The target was a cytochrome c from Rhodobacterales, possibly one domain of a larger protein. Its site combined loops and helices bearing leucine, tryptophan and histidine side chains.

Target sequence: MAVGARVYAEQCASCHGADMEGQPDWLRAESDRTLRAPPHDDTGHTWHHADQFLLDYVTSGGAETLRRLGATGVESGMPAFAGVLSDDEIDAVLDYIASHWSEQARAHQAEATRQAEES

Starting minibinder, 93 residues: GKKKSPLEMAKEVEELFDKMDPYDPKEAEKILKEFKKILKKIPKNKEMLKMFDFLVNEIIEKAKKKEKITKADLSGIIYMAKILRLKLEAEQQ

Computed backbone of the complex, before any changes:
């Protein structure tokens, strides 16, 4: 957890919040070209995603993820961390984030992982 | 009535949580079914549709247990709708 906490504070907290609270009004329906950083705690949707999705998202960044999902033309402020963080550092920060989830959120996330692996 | 445009449907999904008091499961289901039709028209939609189906199923299971549906439960779907709205608005420019 120490590596994950350091990586989060140094690389993630400026956008996602020191308390993982995300940006103000991150879900608000308004017209802009840039997605705001969502919370990483139970109030967001990070725990909705399978392990591999989260790993790919941090590694490749928001723009590449949106392109892969078919959402071209949408801007993202989430950078790619490939070449900035090691694989071990990315794993550590994801573990750190998950350590803040409720049992229910972790169970939901584990099921998302199982279903993604089954296809 | 007139059929809602893809942009109008995305906005309706974004507002879904704001309309949850009182929560109407039949109206929510109707909105989400129409939204899925729009998601199917996005090129390379396979991953997004799979995530959408998973999230809807988890909400259905929670409803079967008579648990309250929260903003967090819907947030992934609402964020997909926001992404789609932004894409459609960019295409109209």
């Amino acid at each position: 957890m120490a590596v994950g906490a350091r990586v989060y504070a140094e690389q993630c907290a400026s956008c996602h919040g020191a308390d993982m609270e995300g940006q103000p009004d991150w879900l608000r329906a308004e017209s802009d070209r840039t997605l705001r950083a969502p919370p990483h705690d139970d109030t967001g949707h990070t725990w909705h995603h399978a392990d591999q999705f989260l790993l790919d998202y941090v590694t490749s960044g928001g723009a590449e993820t949106l392109r892969r999902l078919g959402a071209t033309g949408v801007e993202s402020g989430m950078p790619a961390f490939a070449g900035v963080l090691s694989d071990d550092e990315i794993d550590a920060v994801l573990d750190y984030i998950a350590s803040h989830w409720s049992e229910q959120a972790r169970a939901h996330q584990a099921e998302a992982t199982r279903q993604a692996e089954e296809s | 009535g007139k059929k809602k445009s893809p942009l109008e449907m995305a906005k309706e999904v974004e507002e879904l949580f704001d309309k949850m008091d009182p929560y109407d499961p039949k109206e929510a289901e109707k909105i989400l079914k129409e939204f899925k039709k729009i998601l199917k028209k996005i090129p390379k939609n396979k991953e997004m549709l799979k995530m959408f189906d998973f999230l809807v199923n988890e909400i259905i299971e929670k409803a079967k247990k008579k648990e309250k549906i929260t903003k967090a439960d819907l947030s992934g779907i609402i964020y997909m709708a926001k992404i789609l709205r932004l894409k459609l608005e960019a295409e109209q420019q």

All structures and changes in binding described here were predicted, not measured. The binder met the target mainly through its third and fourth helices. Each variant carried substitutions in the best binder so far, called the parent sequence.

## Positions 71 and 86

Arginine in place of Lys71 and methionine in place of Leu86 left the ranking essentially unchanged, and neither was kept. Position 71 made no lasting contact with either side chain. Methionine, also hydrophobic, preserved leucine's packing against target Leu35 and Val74 and added Arg33.

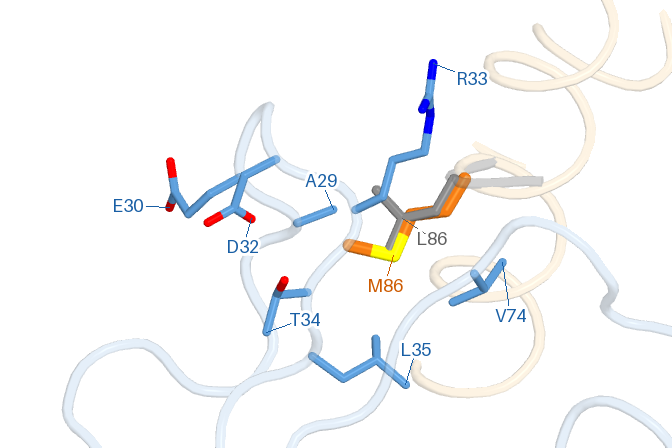
Methionine (new, orange) in place of Leu86 (old, gray), with target Arg33, Leu35 and Val74 (blue). Here and below, any dashes link polar atoms that lie close in one sampled model; the text goes by what most predictions agree on, which may be fewer bonds.

## Positions 54 and 83

With glutamate in place of Phe54 and serine in place of Ile83, the variant ranked far worse. Phe54 had covered target His108, Glu111, Ala112 and Gln115, while Ile83 lay against target Leu35 and Leu66. Making both positions polar may have cost hydrophobic packing, but no reliable complex emerged.

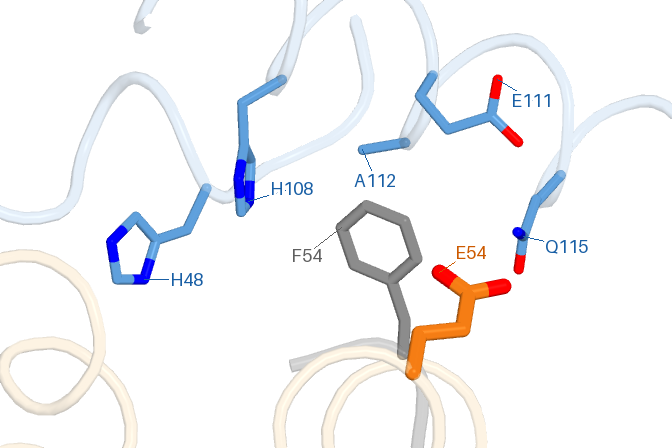
Glutamate in place of Phe54, overlaid on the parent's pose near target His108 and Ala112.

## Positions 73, 85 and 89

Arginine in place of both Asp73 and Glu89, with valine in place of Arg85, was expected to hurt greatly. Arg85 had hydrogen-bonded to the target's Glu30 backbone, whereas the two acids only grazed the target. Losing that bond or adding positive charge could have mattered, though the binder's placement was uncertain.

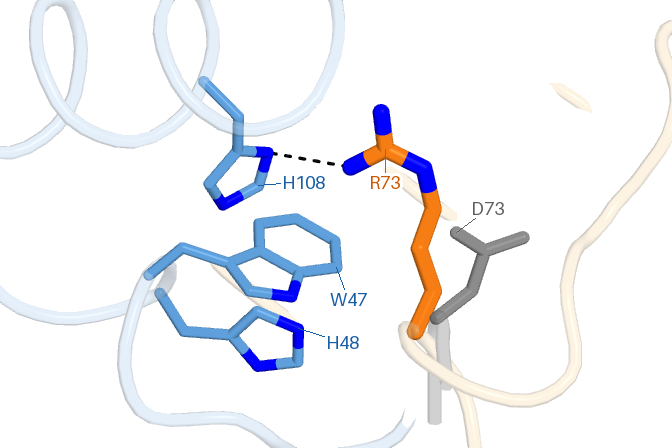
Arginine in place of Asp73, with target Trp47 and His48.

## Positions 54 and 87

Threonine in place of Phe54 and leucine in place of Lys87 ranked far worse. They removed the ring beside target His108 and the lysine resting on target Ala71. Without a dependable model of the complex, the cause remained unresolved.

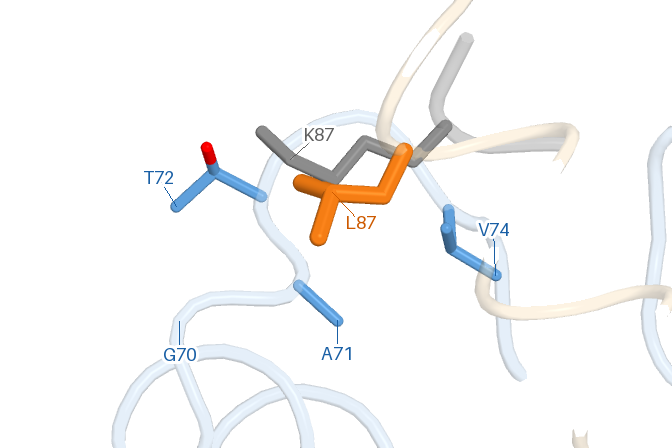
Leucine in place of Lys87, with target Ala71 and Thr72.

## Positions 72 and 82

With glycine in place of Ala72 and leucine in place of Lys82, the modelled interface improved. Gly72 gave up packing against target Thr43 but retained a backbone hydrogen bond to target His48. Leu82 exchanged lysine's bond to the target's Arg28 backbone for contact with Leu27, while still touching Leu35. A nonpolar side chain plausibly suited these two target leucines. Both substitutions entered the parent sequence.

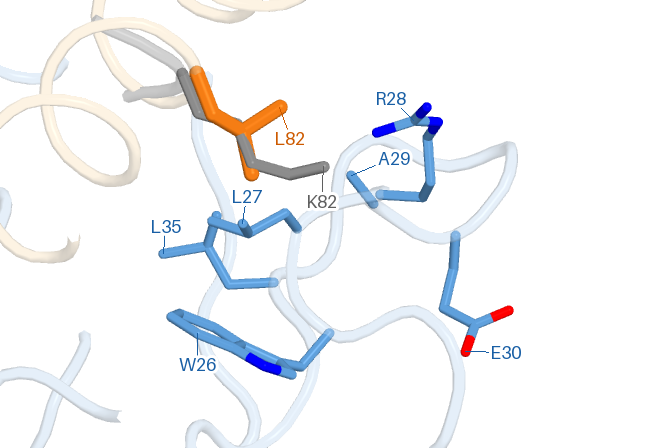
Leucine in place of Lys82, with target Leu27, Arg28 and Leu35.

## Positions 47, 78 and 82

Arginine in place of Glu47, tyrosine in place of Ile78 and valine in place of Leu82 were expected to give a much weaker binder. The charge reversal replaced a salt bridge to target Arg68 with a bond to its backbone. Tyr78 still met target Leu27, but the shorter Val82 scarcely reached Leu27 or Leu35. Any of the three could have contributed.

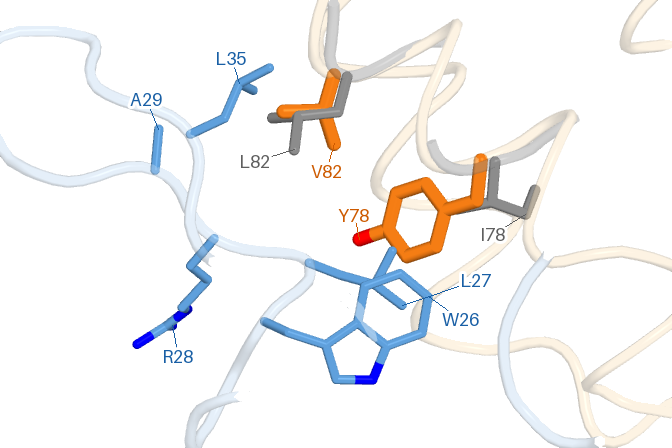
Valine in place of Leu82 and tyrosine in place of Ile78, with target Leu27 and Leu35.

## Positions 55 and 73

Lysine in place of Leu55 and threonine in place of Asp73 ranked worse. Position 55 still lay against target His48, where a charge may have been unwelcome, and position 73 remained peripheral. Binder Asn45 also lost its contacts with target Arg68 and Leu69.

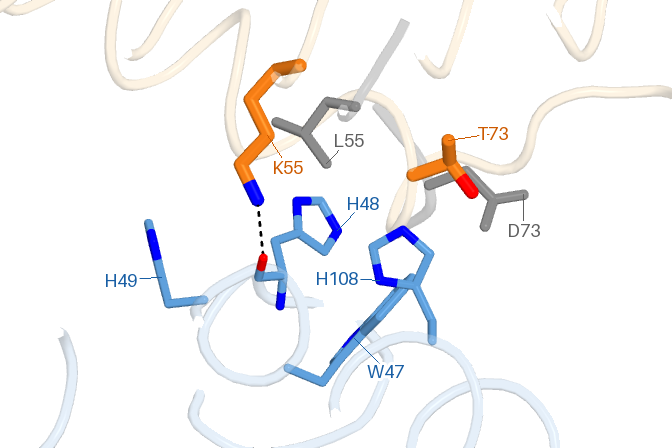
Lysine in place of Leu55 and threonine in place of Asp73, with target Trp47 and His48.

## Positions 72, 76 and 91

With asparagine in place of Gly72, Gly76 and Glu91, the modelled interface deteriorated. Asn72 bonded to the target's Asp42 backbone instead of His48, Asn76 bonded to target His45, and position 91 stayed marginal. Binder Ser75 lost contacts with target Gly44 and His45, suggesting that the added side chains disturbed a close fit.

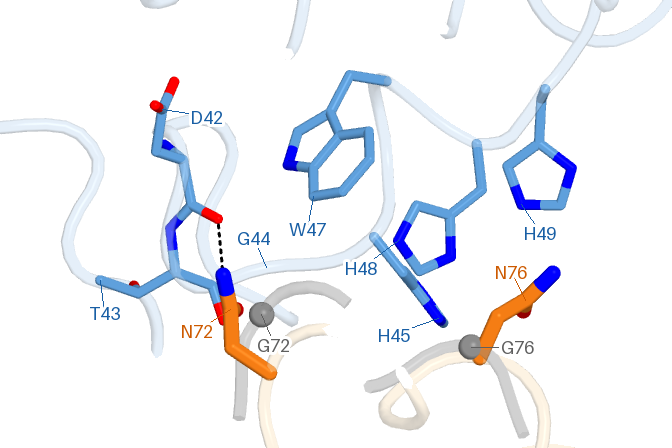
Asparagine in place of Gly72 and Gly76, with target Asp42, His45 and His48.

## Positions 54 and 79

Histidine in place of Phe54 and methionine in place of Tyr79 ranked level with the parent sequence, which was retained. Methionine kept packing against target Trp26, Leu27 and His45 but lacked tyrosine's bond to the Arg36 backbone. His54 packed less widely but bonded to the target's His48 backbone, so gains and losses may have balanced.

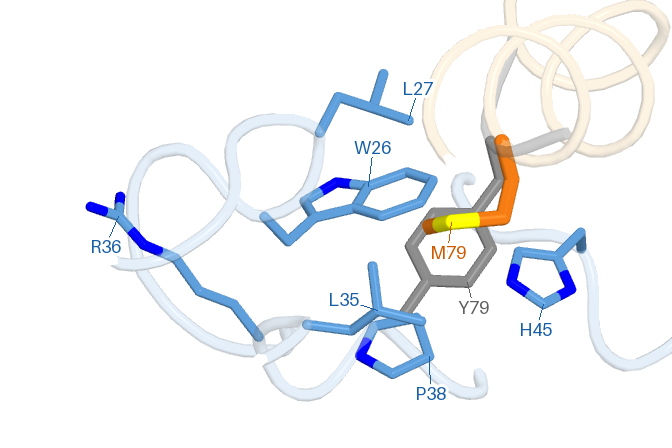
Methionine in place of Tyr79, with target Trp26, Leu27 and His45.

## Positions 54 and 91

Tyrosine in place of Phe54 and leucine in place of Glu91 were expected to make little difference and were not adopted. Tyr54 traded packing along the target's His108 helix for a bond to the His48 backbone, hinting that this packing was replaceable. Leu91 found no stable partner.

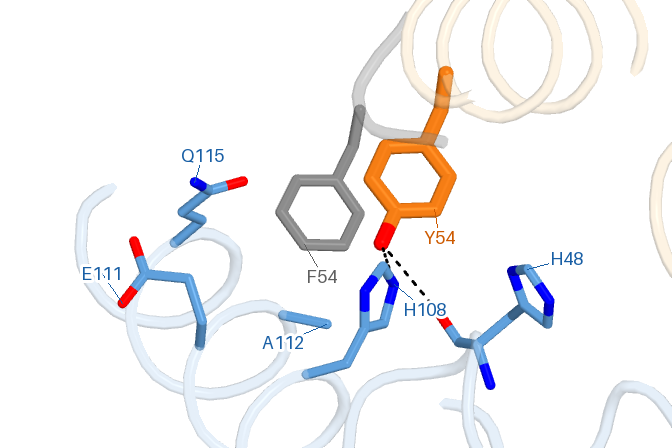
Tyrosine in place of Phe54, with target His48 and His108.

## Positions 54, 58 and 79

Glycine in place of Phe54, threonine in place of Glu58 and leucine in place of Tyr79 were expected to give a stronger binder. Thr58 hydrogen-bonded to target His108, where glutamate had only packed. Binder Met51 gained contact with target His48, and binder Leu55 with target His108, perhaps because removing the phenyl ring let helix 3 settle closer. Of tyrosine's target partners, Leu79 kept only His45. Their separate contributions were unknown, and all three entered the parent sequence.

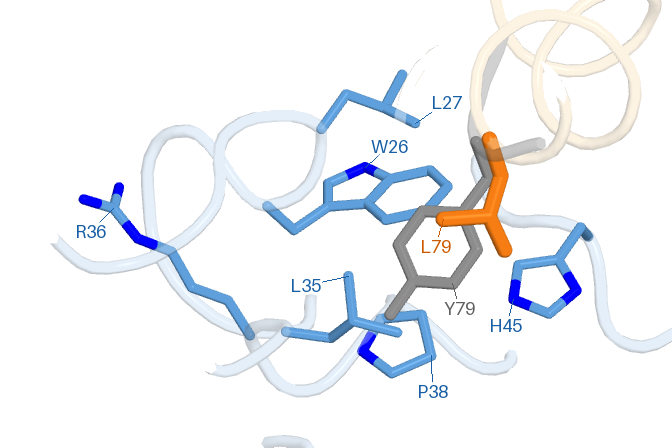
Leucine in place of Tyr79, with target Trp26, Leu35 and His45.

## Positions 54, 55 and 61

Phenylalanine in place of Gly54, threonine in place of Leu55 and lysine in place of Glu61 ranked worse. The ring regained target Ala112 and Gln115, while position 61 stayed unengaged. Thr55 only brushed target His48 and His108, and binder Gly76 lost its backbone bond to His48. A looser fit around these histidines was a plausible cause.

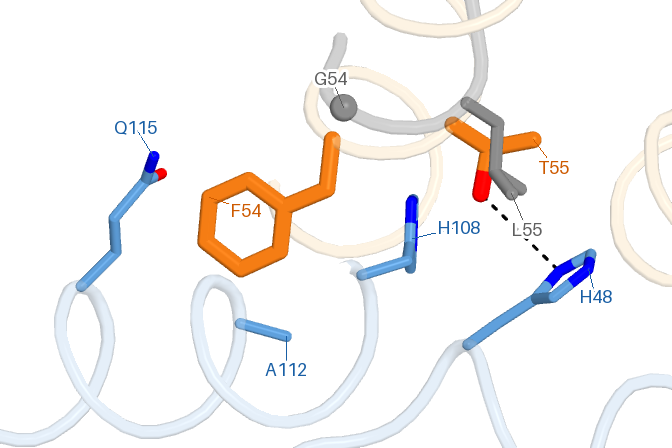
Phenylalanine in place of Gly54 and threonine in place of Leu55, with target His48, His108 and Ala112.

## Positions 18 and 79

With glutamate in place of Asp18 and tyrosine in place of Leu79, the modelled interface deteriorated sharply. Position 18, previously unengaged in helix 1, formed a salt bridge with target Arg28. Tyrosine recovered target Trp26, Leu35 and the Arg36 backbone bond. These added contacts did not explain the decline.

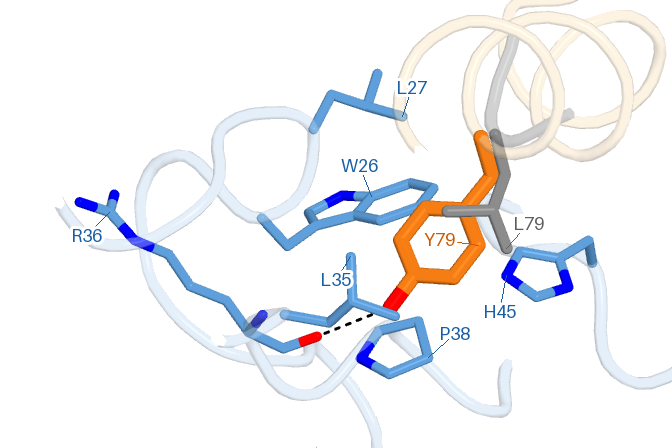
Tyrosine in place of Leu79, with target Trp26, Arg36 and His45.

## Positions 78 and 87

Tyrosine in place of Ile78 and glutamine in place of Lys87 were expected to hurt badly. Gln87 bonded to the backbone of target Thr72, which lysine had only skimmed. Tyr78 stayed against target Leu27, but binder Leu82 lost its packing on target Leu27 and Leu35, possibly displaced by the ring one helical turn away.

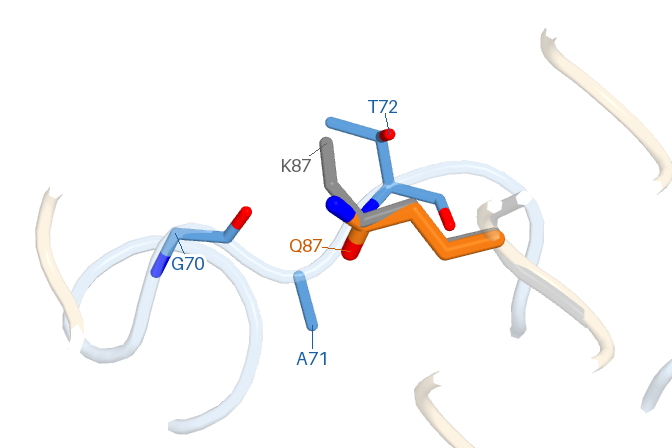
Glutamine in place of Lys87, with target Gly70, Ala71 and Thr72.

## Positions 58 and 75

Asparagine in place of Thr58 and glutamine in place of Ser75 were expected to weaken binding. Asn58 touched target His108 without threonine's hydrogen bond. Gln75 bonded to the target backbone at Thr43 instead of Gly44 and His45. Short hydroxyl side chains apparently matched these spacings better than amides.

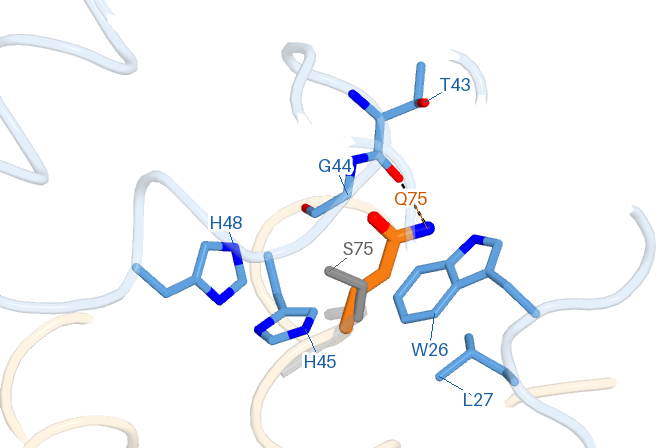
Glutamine in place of Ser75, with target Thr43, Gly44 and His45.

## Positions 83 and 90

Tryptophan in place of Ile83 and isoleucine in place of Ala90 ranked far worse. Position 83 left target Leu35 for Leu69, Ala71 and Val74, while Ile90 pressed against target Arg33 and Gly73, which alanine had hardly reached. The extra bulk may have seated helix 4 less well.

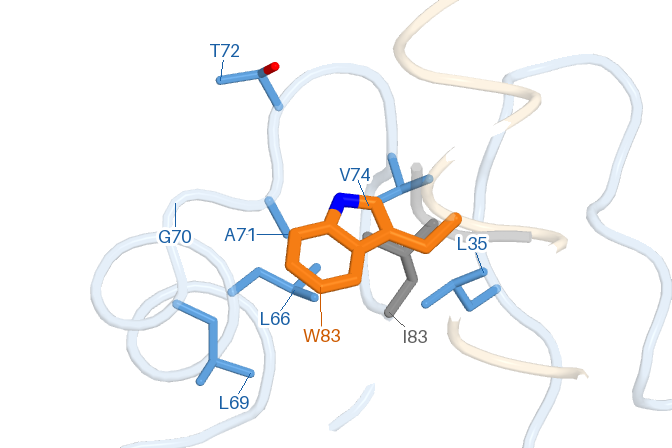
Tryptophan in place of Ile83, with target Leu35, Leu69 and Val74.

## Positions 79 and 90

Tyrosine in place of Leu79 and leucine in place of Ala90 were expected to hurt. Tyrosine again broadened its contacts, and Leu90 reached target Gly73 and Val74. However, binder Leu55 lost target His108, and binder Gly76 its bond to target His48, so bulk here may have compromised the fit elsewhere.

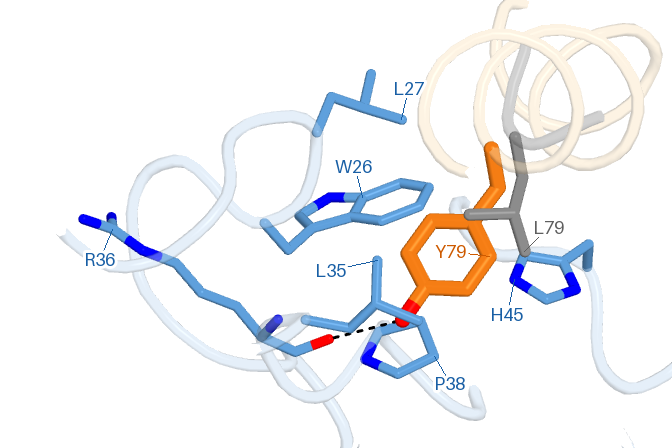
Tyrosine in place of Leu79, with target Leu27, Pro38 and His45.

## Positions 51, 55 and 78

With leucine in place of both Met51 and Ile78, and threonine in place of Leu55, the modelled interface deteriorated. Position 51 moved from target His48 and His49 to Leu69, while position 78 kept target Leu27. Thr55 gained a hydrogen bond to target His48, probably too little to offset those lost by binder Thr58, Gly72 and Ser75.

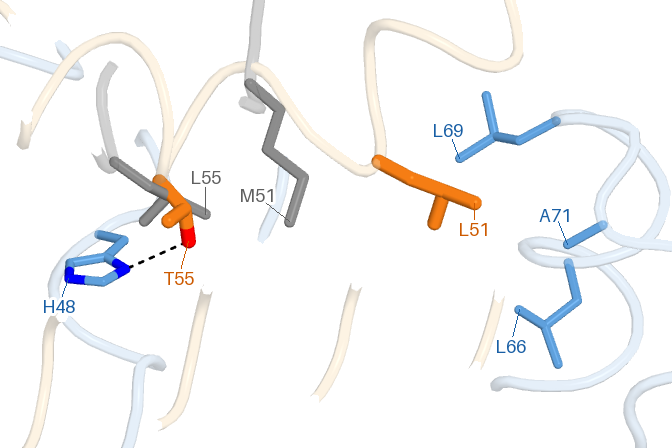
Leucine in place of Met51 and threonine in place of Leu55, with the parent overlaid on the new pose near target His48 and Leu69.

## The resulting design

The best design carried Gly54, Thr58, Gly72, Leu79 and Leu82. It ranked far better than the start, and its interface was predicted with confidence.

Final sequence: GKKKSPLEMAKEVEELFDKMDPYDPKEAEKILKEFKKILKKIPKNKEMLKMFDGLVNTIIEKAKKKEKITKGDLSGIILMALILRLKLEAEQQ

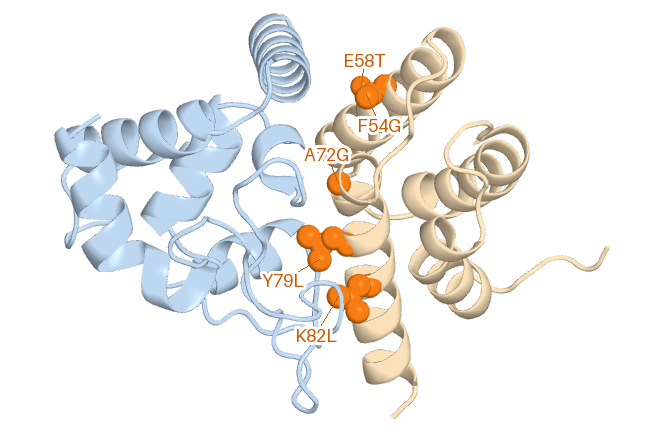
The final complex, with the target pale blue, the binder pale orange and side chains differing from the start as orange spheres.

Because substitutions came in groups, preferences at single positions remained inferences. Around target His48 and His108, the predictions favored nonpolar Met51 and Leu55 and a hydrogen-bonding Thr58 on the binder, with no ring required at 54. On helix 4, they favored small residues at 72, 75 and 76: glycines whose backbones bonded to target His48, and a serine bonding to the target's Gly44 and His45 backbone. Medium-sized aliphatic residues at 78, 79, 82, 83 and 86 covered target Leu27, Leu35, His45 and Val74.

The predictions disfavored variants with aromatics at 78 or 83, tyrosine restored at 79, lysine or threonine at 55, or amides at 72, 75 and 76. Overall, they favored a close fit of modest side chains over extra contacts from larger ones.